# Nanobody edits against a Streptomyces anti-sigma factor antagonist

The most distinctive residue at this site on the Streptomyces anti-sigma factor antagonist is a leucine on a helix, around which the starting nanobody gathers aromatic, aliphatic and charged side chains.

Target sequence: MDGEMAVRQEHGALVVAATGPLDIDNVAPLGETLQKAAEDGVARVVVDLSAVTFADSSTVNVLIQAHDALGPALRLAAPSAVLARLFTLTGLDTVLPLYESVAEALDAEPPAPLGAEDGEREG

Starting nanobody: QLQLVESGGGLVQAGGSLRLSCTASGSADLMGWFRQGPGKEREFVAVILIERGSTYYVDSVKGRFTISRDNAKNTLYLQMNSLKSEDTAVYYCAAIVDVDYKLYEYWGKGTRVTVSS

In silico complex, binder last:
């Protein structure tokens, strides 16, 4: 129950959903799944945090390691207030994209090049 | 409860180095540094995660700053090399302690670093 994880594909992205309080005793499967996604070259990975009720530095460590491996492919969705505060206190929110929902995370794009289009755009 | 005392700040010429220390009165799950420059909001600088010793830095200081910890002394360090005027700030030590699935944050009073050109 605690630390349960589900993996699915949605719109060409890998969605990894974790459940319950996360701690050192149950966070490893999340880390292993994210590392495998990096090895497989998955272009978009969304971690669904909506069912995570608590996390500590063990989860932050897993997410930092995943960021090192996945770079911009990694997105975090739906953190609770407790998790959002943890991310602020660790600076994780300054480097990893945080989204209010999985849907937002799935629809997000990398920053567009200045002036691109078809196109014209911006001015 | 947890007390954090920073030291090591001072005036330094651009290109110089300083080493900051933060002594904690007890153990923490993670520790890090933040800074607040004149007229700016506080920003993250670096963190060290106690479990693996993993470290993480804001991009603007990568390659110039090194965070480290002496576990026996509960002391956190920030070695700052190749200092620039934009590094001028009050530097704060921060710690997070996890007790019974609740996180507690603690902050030092800060130490001032001034980088003159």
């Amino acid at each position: 129950m605690d630390g349960e994880m589900a993996v699915r594909q949605e719109h060409g992205a890998l969605v990894v959903a974790a459940t319950g309080p996360l701690d050192i005793d149950n966070v490893a499967p999340l880390g292993e799944t994210l590392q495998k996604a990096a090895e497989d070259g998955v272009a978009r990975v969304v971690v669904d945090l909506s069912a995570v009720t608590f996390a500590d530095s063990s989860t932050v460590n897993v997410l930092i390691q995943a960021h090192d491996a996945l770079g911009p492919a990694l997105r975090l969705a739906a953190p609770s207030a407790v998790l959002a505060r943890l991310f602020t206190l660790t600076g994780l929110d300054t480097v990893l994209p945080l989204y209010e929902s999985v849907a937002e995370a799935l629809d997000a794009e990398p920053p567009a090049p200045l002036g691109a289009e078809d196109g014209e755009r911006e001015g | 409860q947890l007390q954090l005392v920073e030291s090591g700040g001072g005036l330094v010429q651009a290109g110089g180095s300083l080493r900051l220390s933060c002594t904690a009165s007890g153990s923490a799950d993670l520790m890090g540094w933040f800074r607040q420059g004149p007229g700016k909001e506080r920003e993250f600088v670096a963190v060290i995660l106690i479990e693996r010793g993993s470290t993480y830095y804001v991009d603007s200081v990568k390659g110039r700053f090194t965070i480290s910890r002496d576990n026996a002394k509960n002391t956190l360090y920030l070695q700052m090399n190749s200092l620039k005027s934009e590094d001028t700030a009050v530097y704060y030590c921060a710690a997070i302690v996890d007790v019974d699935y609740k996180l507690y944050e603690y902050w030092g009073k800060g130490t001032r670093v001034t980088v003159s050109s």

That leucine is target Leu89, and it meets binder Phe34, Ile96, Glu105 and Trp107. Numbering runs sequentially along each chain and follows no antibody scheme. All structures and binding outcomes here are computer predictions, not measurements. Each mutant is made from the best design so far and compared with it.

## Asp29→Phe/Tyr101→Arg

With Asp29→Phe/Tyr101→Arg, predicted binding is greatly reduced. Originally, binder Asp29 only grazes target Ser57, while Tyr101 lies against target Pro21 and Phe54 and hydrogen-bonds to Asp23. The mutant cannot be placed reliably, so the effects of added bulk at 29 and a positive charge at 101 remain unresolved.

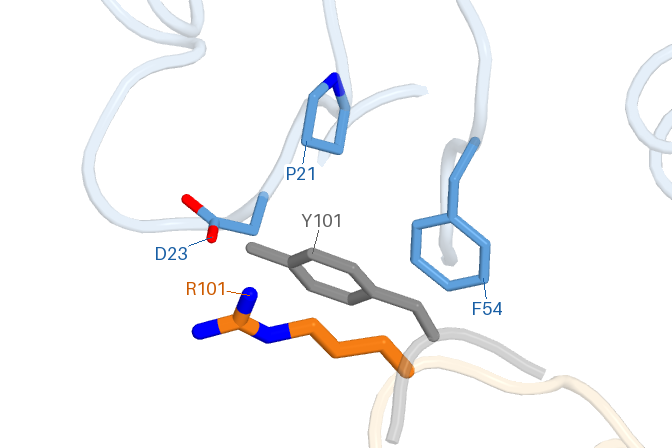
Tyr101→Arg laid onto the earlier pose near target Pro21, Asp23 and Phe54, with the old side chain gray, the new one orange and target residues blue. Dashes in these pictures mark polar contacts in a single prediction; the text goes by what most predictions agree on, which may be fewer bonds.

## Arg52→Asn/Leu103→Lys

Arg52→Asn/Leu103→Lys ranks worse. Beforehand, binder Arg52 rests on target Asn61, and Leu103 on target Phe54 and Leu86. A charged lysine may suit that hydrophobic pair poorly, but there is no trustworthy model of this complex, and either edit could be responsible.

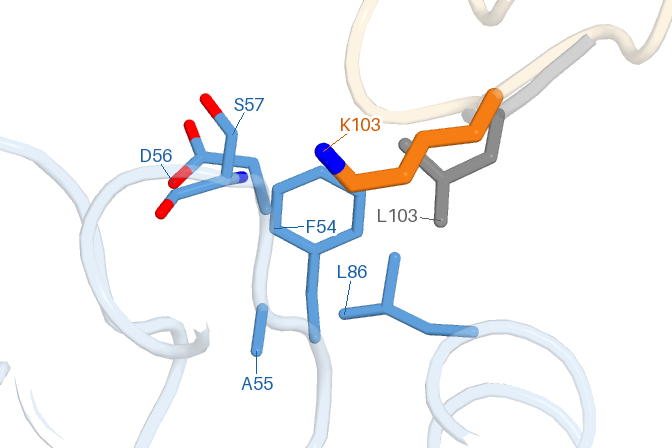
Leu103→Lys laid onto the earlier pose beside target Phe54 and Leu86.

## Tyr101→His

Tyr101→His leaves predicted binding essentially unchanged. The histidine ring keeps the packing against target Pro21 and Phe54 but loses the hydrogen bond to Asp23, which suggests that this bond contributes little. The starting nanobody remains the best design so far.

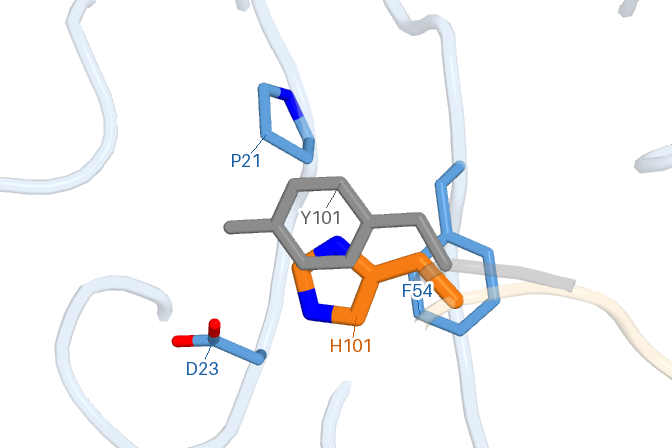
Tyr101→His with target Pro21, Asp23 and Phe54.

## Arg52→Phe

Arg52→Phe comes out far ahead in the prediction and is carried forward. Where arginine packs only against target Asn61, phenylalanine also reaches Ile24, Ser57 and Ser58. A rigid, uncharged ring probably fits this junction of loop and helix better than a flexible, charged chain. Elsewhere, binder Tyr56 gains packing and a hydrogen bond with target His67.

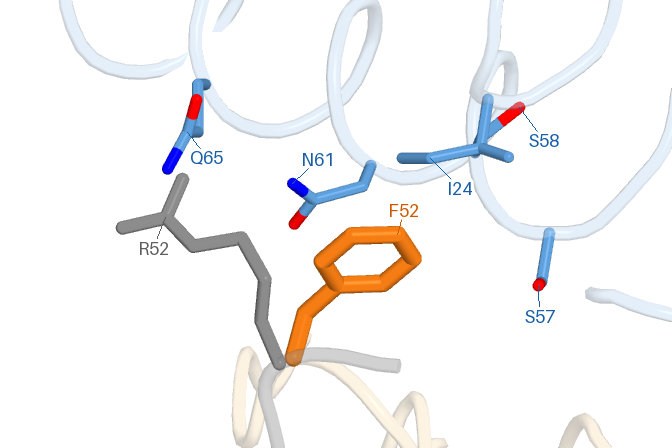
Arg52→Phe among target Ile24, Ser57, Ser58 and Asn61.

## Phe52→Leu/Ile96→Val

Phe52→Leu/Ile96→Val is predicted to impair binding. Binder Leu52 keeps target Asn61 but gives up Ile24, Ser57 and Ser58, whereas binder Val96 still meets target Leu89. The lost packing suggests that position 52 needs a broad ring as well as hydrophobicity, although the smaller valine may also contribute.

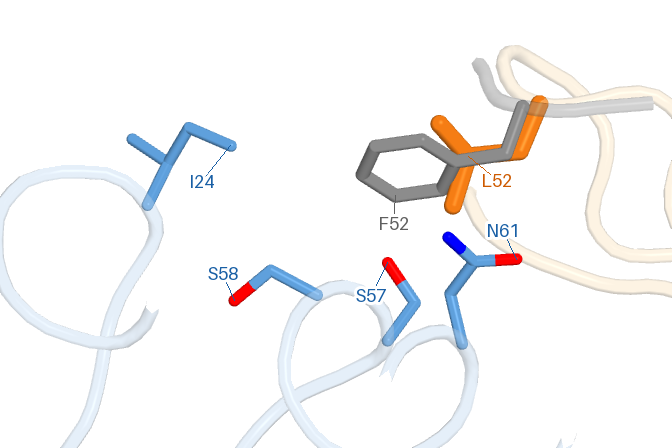
Phe52→Leu with target Ile24, Ser57, Ser58 and Asn61.

## Ile96→Arg

Ile96→Arg ranks far worse. Binder Ile96 belongs to the cluster around target Leu89, and the arginine mutant has no dependable docked structure. The likely problem is forcing a long, charged side chain into hydrophobic packing.

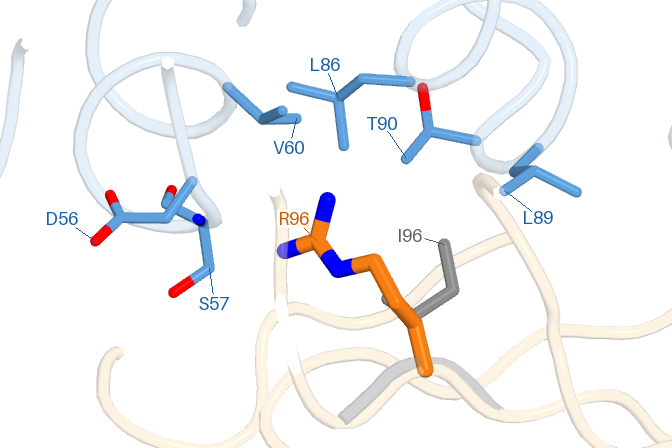
Ile96→Arg laid onto the earlier pose near target Val60, Leu86, Leu89 and Thr90.

## Val47→Gln

Predicted binding drops sharply with Val47→Gln. Binder Val47 only brushes target Thr90, and the mutant's placement is uncertain, so the contacts do not explain the size of the loss. Possibly a longer, polar side chain crowds the interface or disturbs the nanobody's own packing.

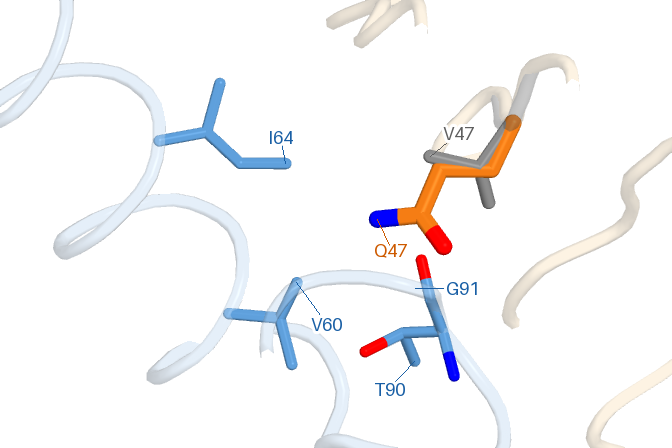
Val47→Gln laid onto the earlier pose near target Val60, Ile64, Thr90 and Gly91.

## Leu49→Asp

Leu49→Asp falls far behind in the prediction. Binder Leu49 sits against target Val60 and Asn61, while aspartate makes only glancing contact with Ser57 and Asn61. Binder Leu30 also loses target Thr90. A short carboxylate is costly to strip of water and is probably a poor cover for the target's valine.

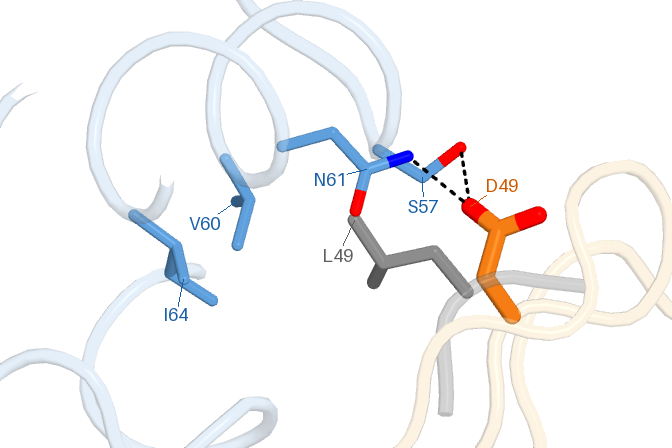
Leu49→Asp facing target Ser57, Val60, Asn61 and Ile64.

## Leu49→Tyr/Glu105→Asp

Leu49→Tyr/Glu105→Asp strongly reduces predicted binding. Binder Tyr49 keeps target Val60 but trades Asn61 for Ile64. Binder Asp105 still touches target Leu89 but lacks the glutamate's salt bridge to Arg85. The bulkier ring, the lost charge pair or both could account for the drop.

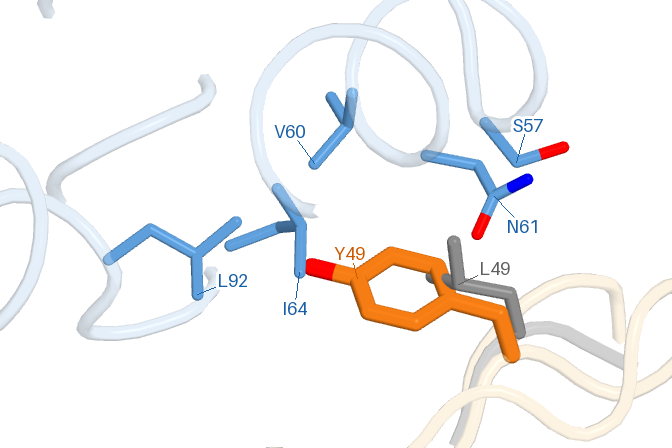
Leu49→Tyr near target Val60, Asn61 and Ile64.

## Leu49→Tyr/Tyr56→Gln

The Leu49→Tyr/Tyr56→Gln mutant ranks much worse. Binder Tyr49 now lies against target Ser57 and Val60, again without Asn61. Binder Tyr56 covers target Ile64, His67 and Val95 and hydrogen-bonds to His67, whereas glutamine scarcely reaches Ile64, Thr90 and Val95. Losing that ring plausibly hurts, though neither edit is tested alone.

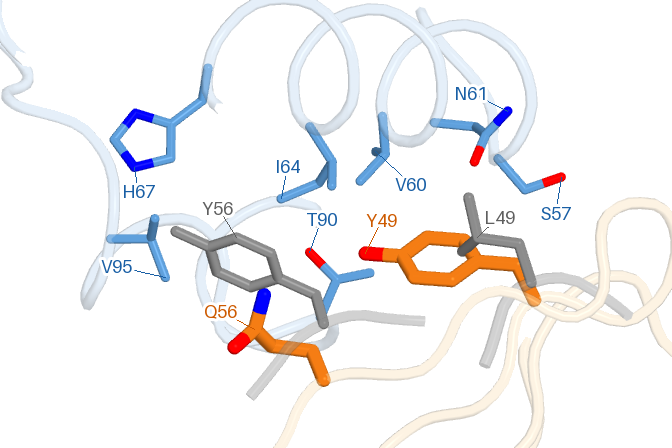
Leu49→Tyr/Tyr56→Gln with target Ser57, Val60, Ile64, His67 and Val95.

## Ser54→Thr/Leu103→Asn

Ser54→Thr/Leu103→Asn is predicted to improve binding, and both edits join Phe52 in the best design so far. Binder Thr54 preserves the serine's hydrogen bond to target Asn61. Binder Asn103 gives up target Leu86, stays against target Phe54 and adds a hydrogen bond to the backbone of Ala55. Meanwhile, binder Tyr56 loses its contacts with target His67. The new backbone bond or threonine's more restricted shape could help, but the edits cannot be credited separately.

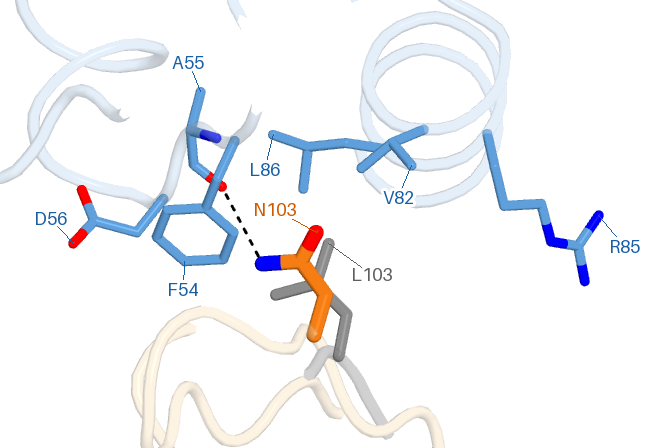
Leu103→Asn beside target Phe54, Ala55 and Leu86.

## Leu30→Ala

Leu30→Ala ranks better and is kept. The leucine's packing against target Thr90 disappears, and alanine makes no lasting contact. However, binder Val47 now settles against Thr90, and binder Phe44 gains target Thr94. Trimming this side chain may let the neighboring surface seat more closely.

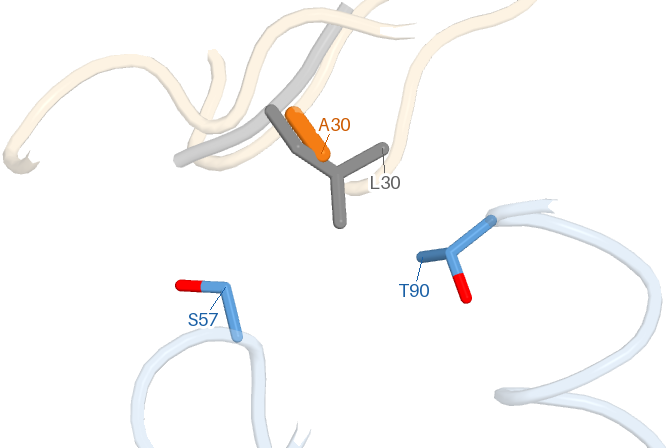
Leu30→Ala with target Ser57 and Thr90.

## Asn103→Leu

Predicted binding is about the same after the reversion Asn103→Leu, so asparagine stays. Leucine exchanges the contacts with target Phe54 and Ala55 for packing against Leu86 and a hydrogen bond from its own backbone to target Arg85. Binder Tyr56 gains target Leu92, while binder Trp107 loses target Leu89. These arrangements seem to balance. That hints that Thr54 mattered in the earlier pair, although Ala30 has since changed the background.

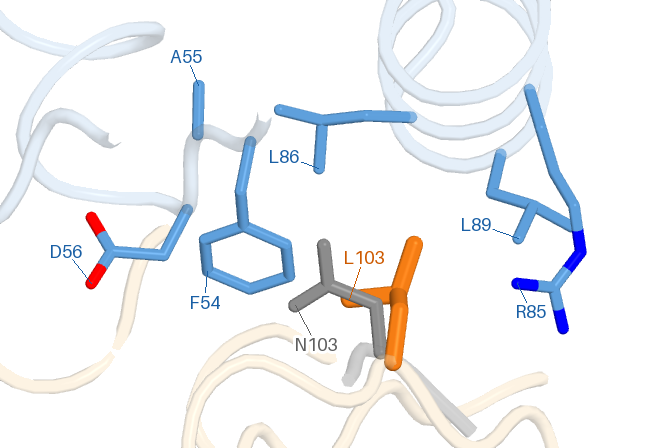
Asn103→Leu among target Phe54, Ala55, Arg85 and Leu86.

## Lys102→Asn

Lys102→Asn comes out level in the prediction and is not adopted. Both side chains merely skim target Phe54, so the charge at this position appears to matter little.

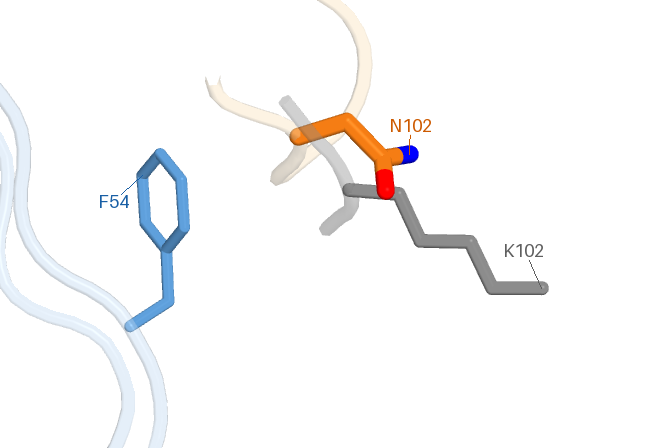
Lys102→Asn next to target Phe54.

## Asn103→Val/Glu105→Met

With Asn103→Val/Glu105→Met, predicted binding is reduced. Binder Val103 contacts target Phe54 and Leu86, and its backbone hydrogen-bonds to Arg85, but the Ala55 bond is gone. Binder Met105 retains target Leu89 but cannot form the salt bridge to Arg85.

Elsewhere, binder Asp59 and Ile96 pick up target Leu114 and Thr90, respectively, while binder Val47 and Trp107 lose target Thr90 and Leu89. The missing salt bridge is a reasonable suspect among these changes, but it is not isolated.

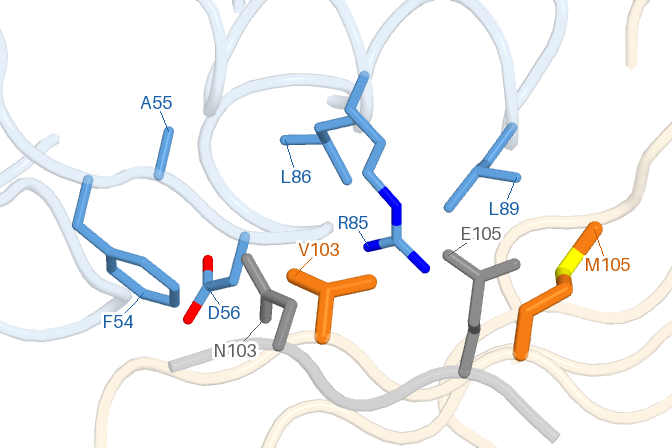
Asn103→Val/Glu105→Met near target Phe54, Arg85, Leu86 and Leu89.

## Leu49→Gly/Tyr56→Leu

Leu49→Gly/Tyr56→Leu comes out behind in the prediction. Glycine has no side chain to cover target Val60 and Asn61. Binder Leu56 packs against target Ile64, Gly91, Leu92 and Val95, but lacks the hydrogen bond to the Thr90 backbone that Tyr56 makes in the best design so far. Binder Thr54 gains target Ile64, and binder Asp98 gains hydrogen bonds to target Ser57, apparently without making up the difference.

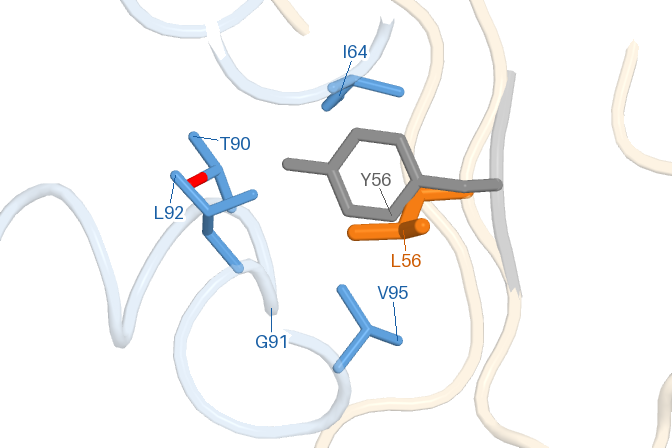
Tyr56→Leu, with the old binder laid onto the new pose, near target Ile64, Thr90, Gly91, Leu92 and Val95.

## Tyr101→Ile/Glu105→Asp

Tyr101→Ile/Glu105→Asp ranks about the same and is not carried forward. Like the tyrosine, binder Ile101 rests on target Phe54. Binder Asp105 keeps target Leu89 and, this time, the salt bridge to Arg85. The backbone of binder Asn103 also gains a bond to Arg85, while binder Val47 and Trp107 lose target Thr90 and Leu89. Tolerance of aspartate here points toward Tyr49 as the liability in Leu49→Tyr/Glu105→Asp, though the backgrounds differ.

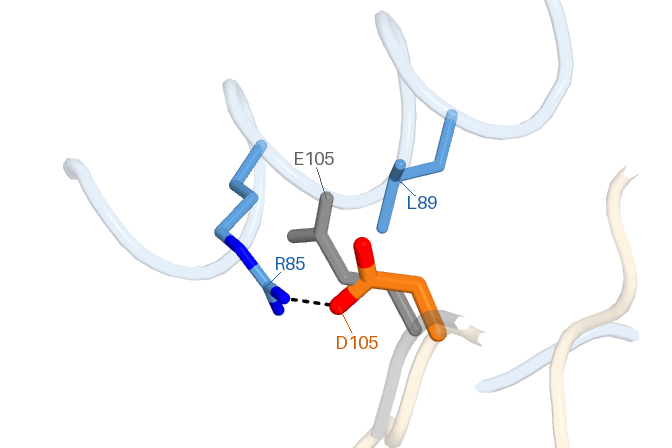
Glu105→Asp with target Arg85 and Leu89.

## The resulting design

The best design overall carries Leu30→Ala/Arg52→Phe/Ser54→Thr/Leu103→Asn. It ranks far better than the start, and its interface is modelled with confidence.

Final nanobody: QLQLVESGGGLVQAGGSLRLSCTASGSADAMGWFRQGPGKEREFVAVILIEFGTTYYVDSVKGRFTISRDNAKNTLYLQMNSLKSEDTAVYYCAAIVDVDYKNYEYWGKGTRVTVSS

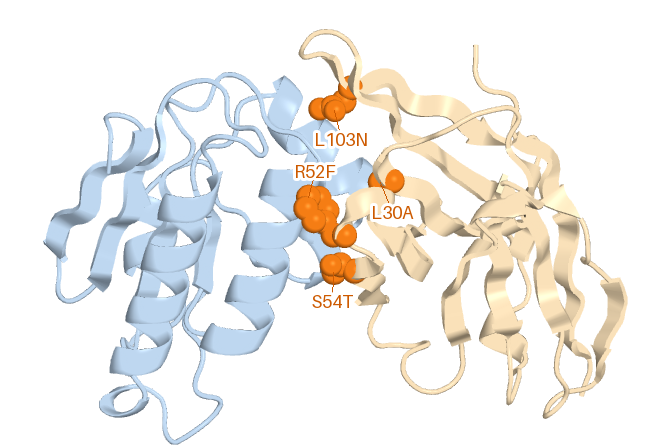
The whole final complex, with the target pale blue, the binder pale orange and side chains that differ from the start as orange spheres.

## What this target wants from a binder

The predictions favor hydrophobic coverage of the target's helices. That means an aromatic ring at binder position 52 against target Ile24, Ser58 and Asn61, leucine at 49 over target Val60, and tyrosine at 56 across target Ile64, Thr90 and Val95. Binder Phe34, Ile96 and Trp107 enclose target Leu89, while binder Phe44 and Val47 cover target Thr90. A small residue is preferred at binder position 30.

The favored polar contacts are a hydroxyl at binder position 54 for target Asn61 and an acid at 105 that reaches target Arg85. Binder positions 101 and 102 are more forgiving, and 103 accepts asparagine or leucine.

The predictions argue most clearly against arginine at 96, glutamine at 47 and aspartate at 49. Evidence from paired edits also cautions against tyrosine or glycine at 49, removing the rings at 52 or 56, neutralizing 105, and placing a positive charge at 101 or 103.